Editing a minibinder against an Acinetobacter KTSC domain

The starting design is a 94-residue minibinder that lays its third and fourth helices against a KTSC domain-containing protein from Acinetobacter. All structures and binding effects described here are computed, not measured.

Target sequence: MGTPLAVKTWKYSASSRYLKIFYTNGTGDLFHPVPEFIYNNMMRCNDKMAFVHKYLEYDLHFTRVSIQ

Starting design: SPRMERLIELLKKLLALLEDDIDNGTDNSDKIYEVLSQMAEVDKSSTVKEIVDYVRKTIALVREGKLPVERALIQYDFVANFLRWYIKKLEASN

Predicted starting complex, target first:
Amino acid sequence: MGTPLAVKTWKYSASSRYLKIFYTNGTGDLFHPVPEFIYNNMMRCNDKMAFVHKYLEYDLHFTRVSIQ
Amino acid sequence: SPRMERLIELLKKLLALLEDDIDNGTDNSDKIYEVLSQMAEVDKSSTVKEIVDYVRKTIALVREGKLPVERALIQYDFVANFLRWYIKKLEASN
């Protein structure tokens, strides 16, 4: 019955290396500093939510900050 | 160009070392550092700099005991995926 969490939209700034991910439940995450080549990988990935789970959530190169 | 051909060669070396670690559980970190240094010398683009910094940091985290090897191999796999695409892109334009 619950709606699966999914990526609704995202915003990336190459100058700041800030990657904002906005989920379907109205929450989001800010990851930084995300290298542009990793953002390039994300753009080429069909399943954005799987990308976030596998790669961004546990990558110690990045700081993760919850956003509302 | 000879500089582009040199970069492509180094990217392929890096890819092979990462794949060896992923597939066989080897530790090629010293060889990887050497290839990264050569890449940084031949190419000053932000793309190369970011790859070099990212992989160096991954190796450092493993050596400091902050990142388990199996997690580091996930990071290597993402770099390898980018390298396969990027090498093809450079070869198409060379």

On the binder's third helix, Glu50 forms a salt bridge with target Arg17, while Tyr54 and Thr58 hydrogen-bond to the target loop carrying Asp59 and His61. The fourth helix lies along target Phe37, Asn40, Asn41, Arg44 and Tyr55.

What does R71M/F78W/F82V do to the fourth helix, where Arg71 grazes target Tyr58, Phe78 meets target Asn41, Phe51 and Tyr55, and Phe82 covers target Phe37 and Asn40? The design ranks far lower and cannot be placed reliably on the target. Crowding at 78 or lost packing at 82 could be responsible, but the edits cannot be separated.

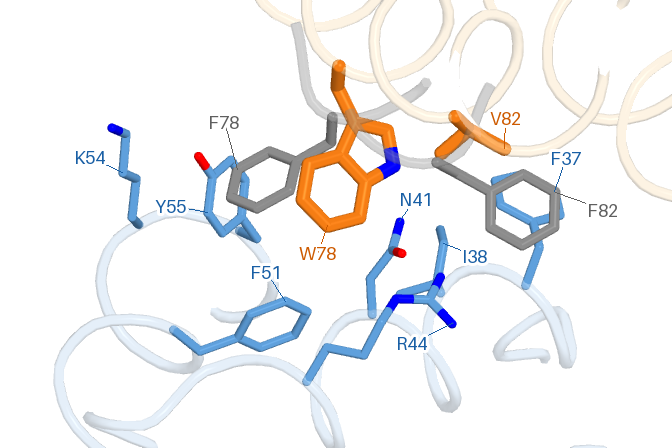
F78W and F82V near target Phe37, Asn41, Phe51 and Tyr55, with old side chains gray, new ones orange and target residues blue. Dashes in these pictures mark polar contacts in a single prediction; the description keeps to bonds found in a majority of the models.

How does E50I/Q75V/F82I fare, replacing the binder's salt bridge to target Arg17, a glutamine skimming target Asp59, and the ring over target Phe37? Predicted binding is greatly reduced, and the pose is uncertain. Branched hydrocarbon side chains may substitute poorly for these polar and aromatic groups.

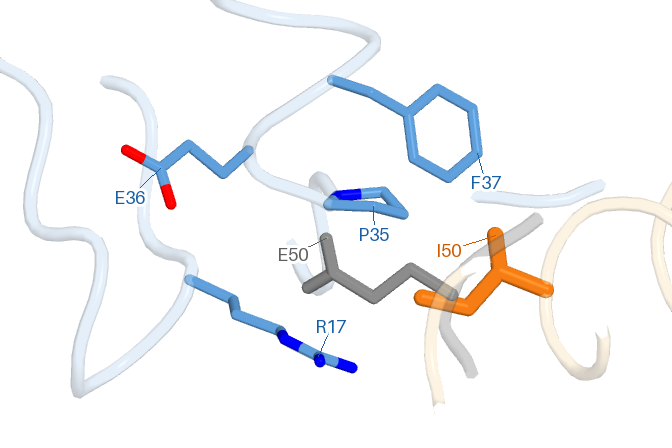
E50I beside target Arg17, Pro35, Glu36 and Phe37.

Binder Asn81, on the fourth helix, has no lasting contact, so what comes of N81M? It comes out ahead in the prediction and is carried forward. Met81 rests against target Asn41 and Tyr55, and binder Asp77 gains a hydrogen bond to that tyrosine. The longer, flexible side chain probably covers more surface.

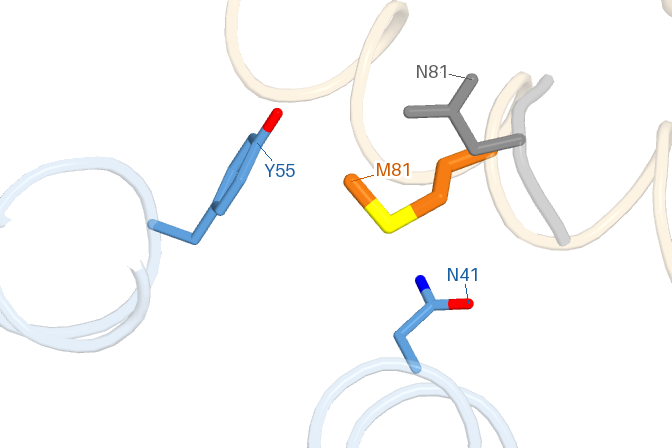
N81M with target Asn41 and Tyr55.

What about K66R/D77L/F82Y, changing a loop lysine that brushes target Leu60, the aspartate bonded to target Tyr55, and the ring on target Phe37 and Asn40? Predicted affinity is lower than for the best design so far. Arg66 and Tyr82 keep their predecessors' contacts, but binder Leu77 and Met81 both lose target Tyr55, a plausible cause.

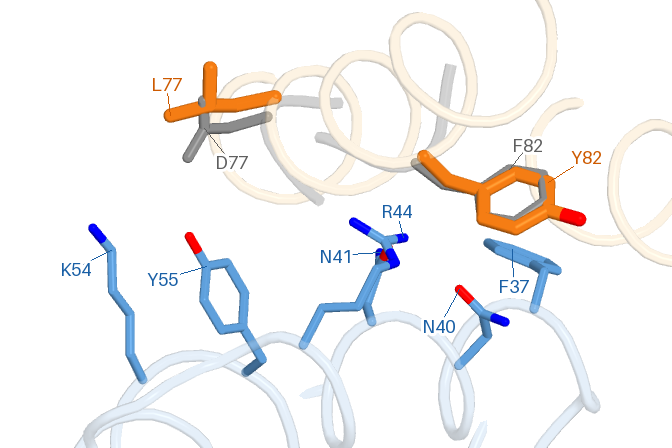
F82Y and D77L near target Phe37, Asn40 and Tyr55.

With binder Gln75 only just reaching target Asp59 and His61, what does Q75H bring? It is predicted to impair binding. His75 hydrogen-bonds to both, but binder Tyr54 loses its bond to target Asp59. The new contacts may displace a more valuable one.

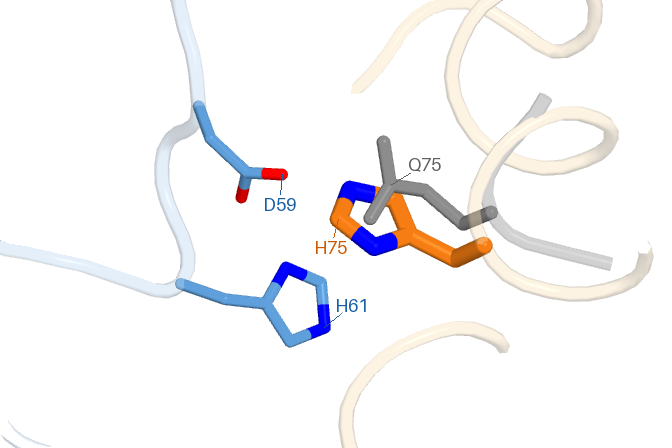
Q75H with target Asp59 and His61.

What follows from Y54T/F78T/W85D, whose old rings touch the target at Phe37 and Ile38, at Phe51 and Tyr55, and at Asn40 and Arg44, respectively? The design ranks lower. Thr78 adds a hydrogen bond to target Asn41 and Asp85 pairs with target Arg44, but Thr54 retains only target Phe37. Losing the tyrosine's network may outweigh those gains.

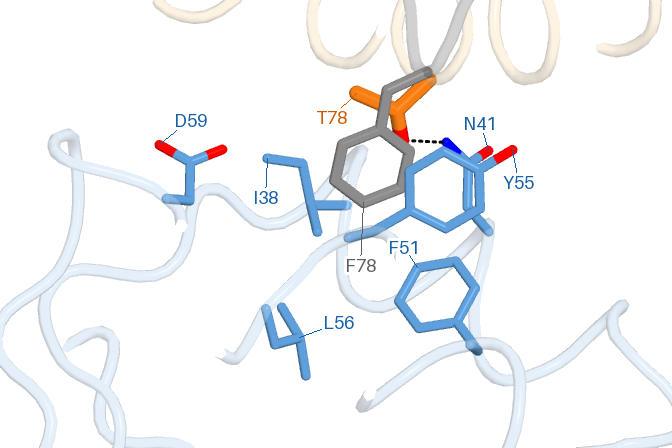
F78T among target Ile38, Asn41, Phe51 and Tyr55.

Does W85Y matter, given that the binder's tryptophan leans on target Asn40 and Arg44? Predicted binding is essentially unchanged, and the edit is set aside. Tyr85 keeps only the arginine contact, which appears to suffice.

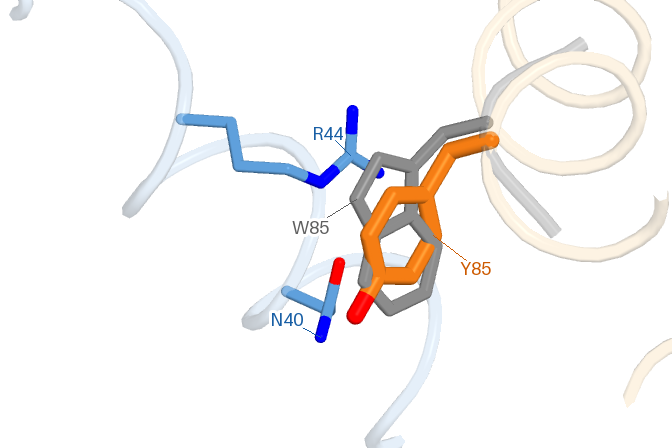
W85Y beside target Asn40 and Arg44.

Binder Phe78 nestles among target Ile38, Asn41, Phe51 and Tyr55, so what happens with F78S? Predicted affinity is much higher, making this the best design so far. Ser78 keeps just the backbone hydrogen bond to target Asn41, while binder Phe82 gains one to the same residue and binder Gln75 settles against target Asp59. The helix may seat differently, though the contacts do not explain so large a gain.

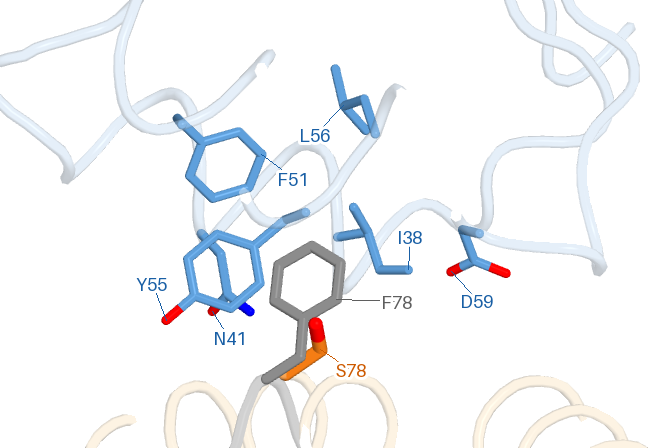
F78S among target Ile38, Asn41, Phe51 and Tyr55.

How does W85Y behave in this new setting, with binder Trp85 still on target Asn40 and Arg44? It ranks about level and is not kept. Again the tyrosine touches only the arginine, suggesting that the other contact adds little.

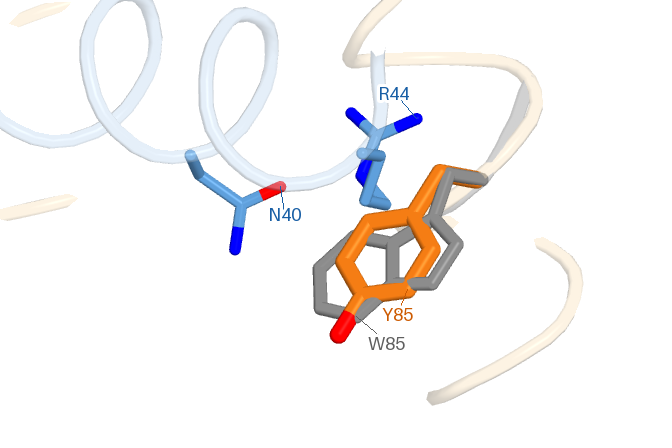
W85Y with target Asn40 and Arg44.

What is the effect of E50T/Y54A/L67I, which alters the partner of target Arg17, the tyrosine bonded to target Asp59 and His61, and a loop leucine on target Leu60? It comes out far behind in the prediction. Ile67 preserves its contact, and Thr50 and Ala54 touch target Phe37, but the salt bridge and both positions' hydrogen bonds vanish, the likeliest cost.

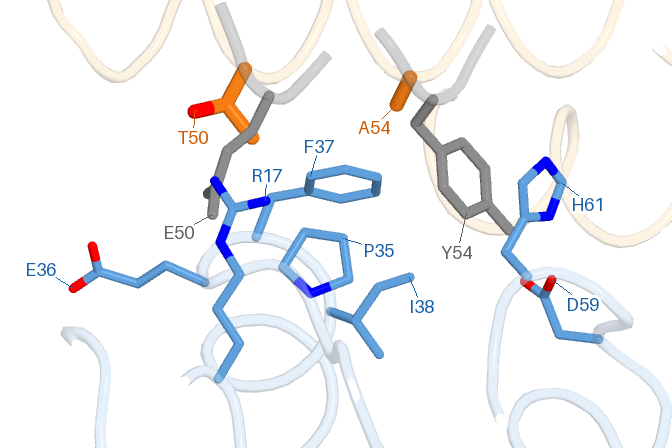
Y54A and E50T near target Arg17, Phe37, Asp59 and His61.

Binder Ser78 makes only a backbone hydrogen bond to target Asn41, so what does S78L change? The ranking hardly moves, and serine stays. Leu78 touches the same target residues that phenylalanine did. Since serine and leucine do about equally well, the earlier gain probably reflects removal of an awkward ring rather than a need for something tiny or polar.

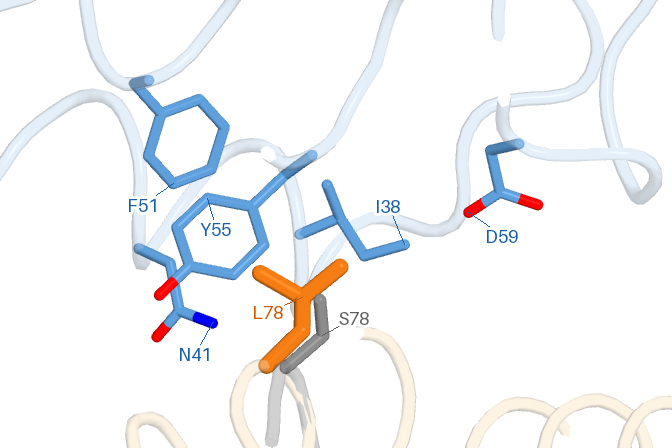
S78L among target Ile38, Asn41, Phe51 and Tyr55.

Where does L67I/I74W/Q75K land, with binder Leu67 on target Leu60, Ile74 on target Tyr55, and Gln75 on target Asp59 and His61? It ranks far lower. Trp74 shifts to target Tyr58 and Lys75 forms a salt bridge with target Asp59, but Ile67 nearly loses contact, and binder Tyr54 and Thr58 lose their hydrogen bonds to target His61. The larger side chains may disturb the fit against this loop.

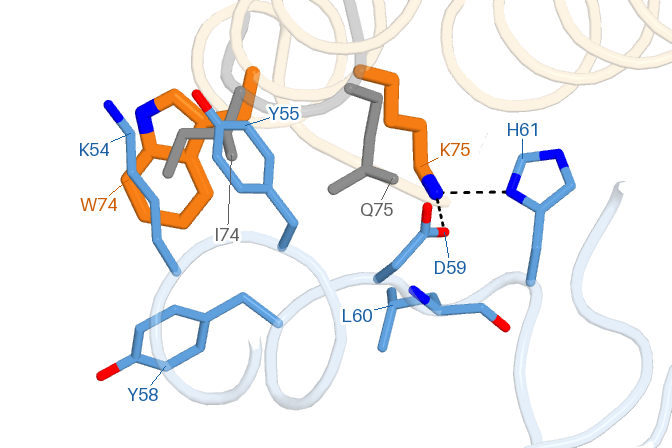
Q75K and I74W near target Tyr55, Tyr58, Asp59 and His61.

And L61M/Q75N/W85Y, where third-helix Leu61 grazes target Leu60, Gln75 lies on target Asp59 and His61, and Trp85 on target Asn40 and Arg44? Predicted binding is improved, and all three edits are carried forward. Met61 spans target Leu60 and His61, and Asn75 hydrogen-bonds to target Asp59 without displacing binder Tyr54. Tyr85 holds target Arg44. Because W85Y was neutral alone, the gain probably involves one or both of the others.

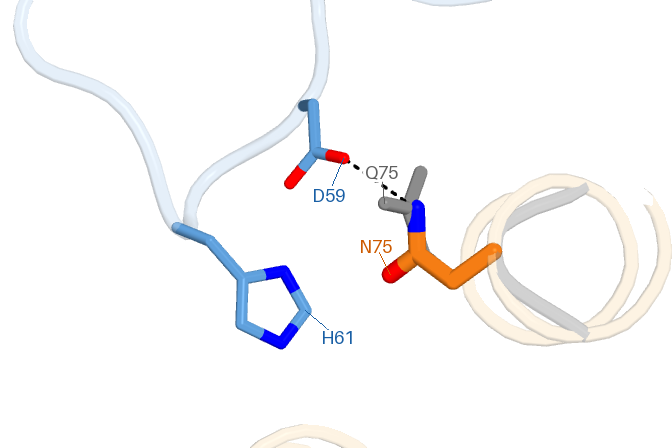
Q75N with target Asp59 and His61.

What if M81N reverts the methionine lying on target Asn41 and Tyr55? Predicted affinity is about the same, and methionine is retained. Asn81 now touches target Asn41, and binder Tyr85 picks up target Asn40, so the revised interface may depend less on methionine.

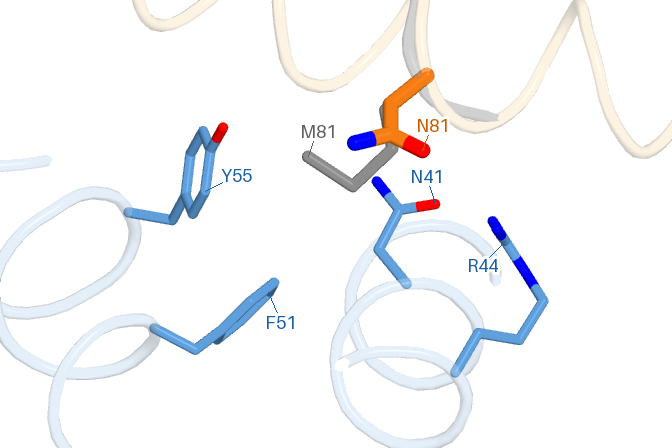
M81N near target Asn41 and Tyr55.

Binder Arg71 rests on target Tyr58, so how does R71L compare? It comes out even in the prediction and is not adopted. Leu71 scarcely reaches the tyrosine, while binder Ile74 gains contact with target Lys54. The arginine's contribution seems small or easily offset.

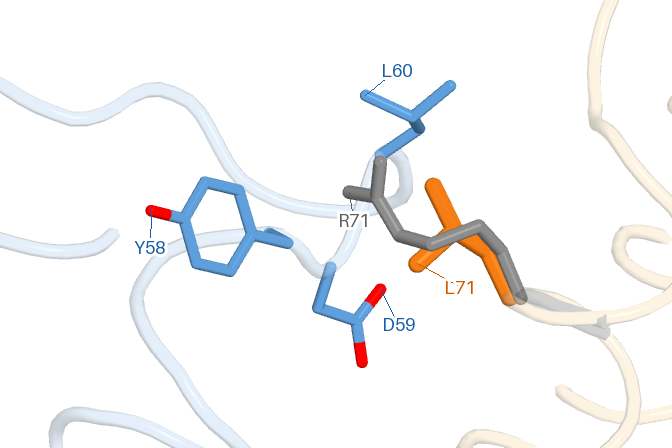
R71L beside target Tyr58, Asp59 and Leu60.

What does T58E do where the binder's threonine hydrogen-bonds to target His61? It is predicted to impair binding severely, and no dependable pose emerges. Glutamate may be too long for the site, and its charge could be repelled by nearby target Asp59.

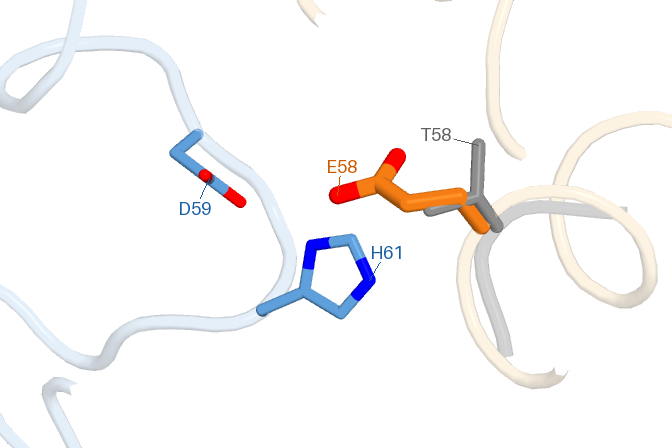
T58E laid onto the earlier design's pose, with target Asp59 and His61.

How about Y54H/T58S/F82L, changing two binder residues bonded to target His61 and the ring on target Phe37 and Asn40? Predicted affinity is much lower. His54 lacks the bond to target Asp59, Ser58 only brushes target His61, and Leu82 keeps only target Phe37. These losses may add up, although none is isolated.

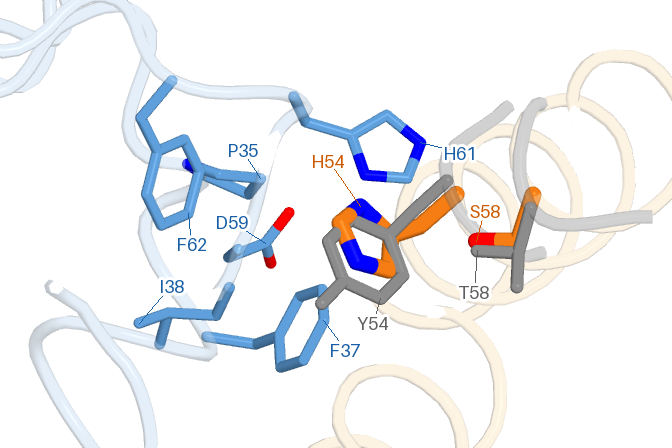
Y54H and T58S near target Phe37, Ile38, Asp59 and His61.

The best design overall carries L61M/Q75N/F78S/N81M/W85Y. It ranks far higher than the start, and its interface is predicted with confidence.

Final design: SPRMERLIELLKKLLALLEDDIDNGTDNSDKIYEVLSQMAEVDKSSTVKEIVDYVRKTIAMVREGKLPVERALINYDSVAMFLRYYIKKLEASN

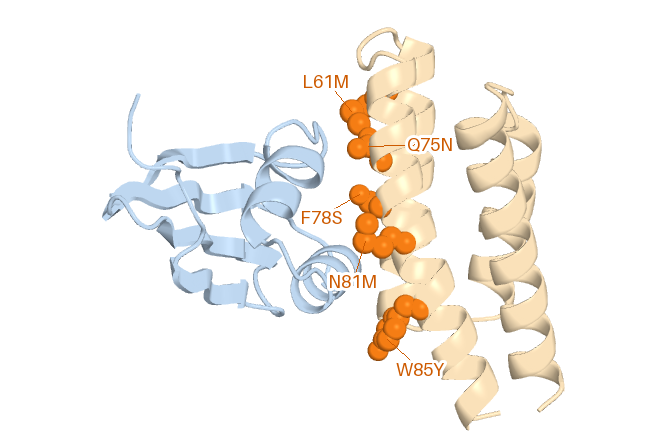
The whole final complex, with the target pale blue, the binder pale orange and side chains that differ from the start as orange spheres.

The predictions favor a binder whose third helix keeps Glu50 paired with target Arg17, Tyr54 stretching from target Phe37 to Asp59 and His61, and Thr58 bonded to that histidine. On the fourth helix, they favor Phe82 over target Phe37 and Asp77 beside target Lys54 and Tyr55. Of these binder positions, only 58 was edited alone, so the case for the others is less direct. Binder Met61 and the short, neutral Asn75 together appear to suit the target loop.

At binder position 78, the predictions prefer serine or leucine to phenylalanine, and there is some latitude at 71, 81 and 85. They argue against glutamate at 58, and against new contacts that cost the binder its existing hydrogen bonds to target Asp59 and His61.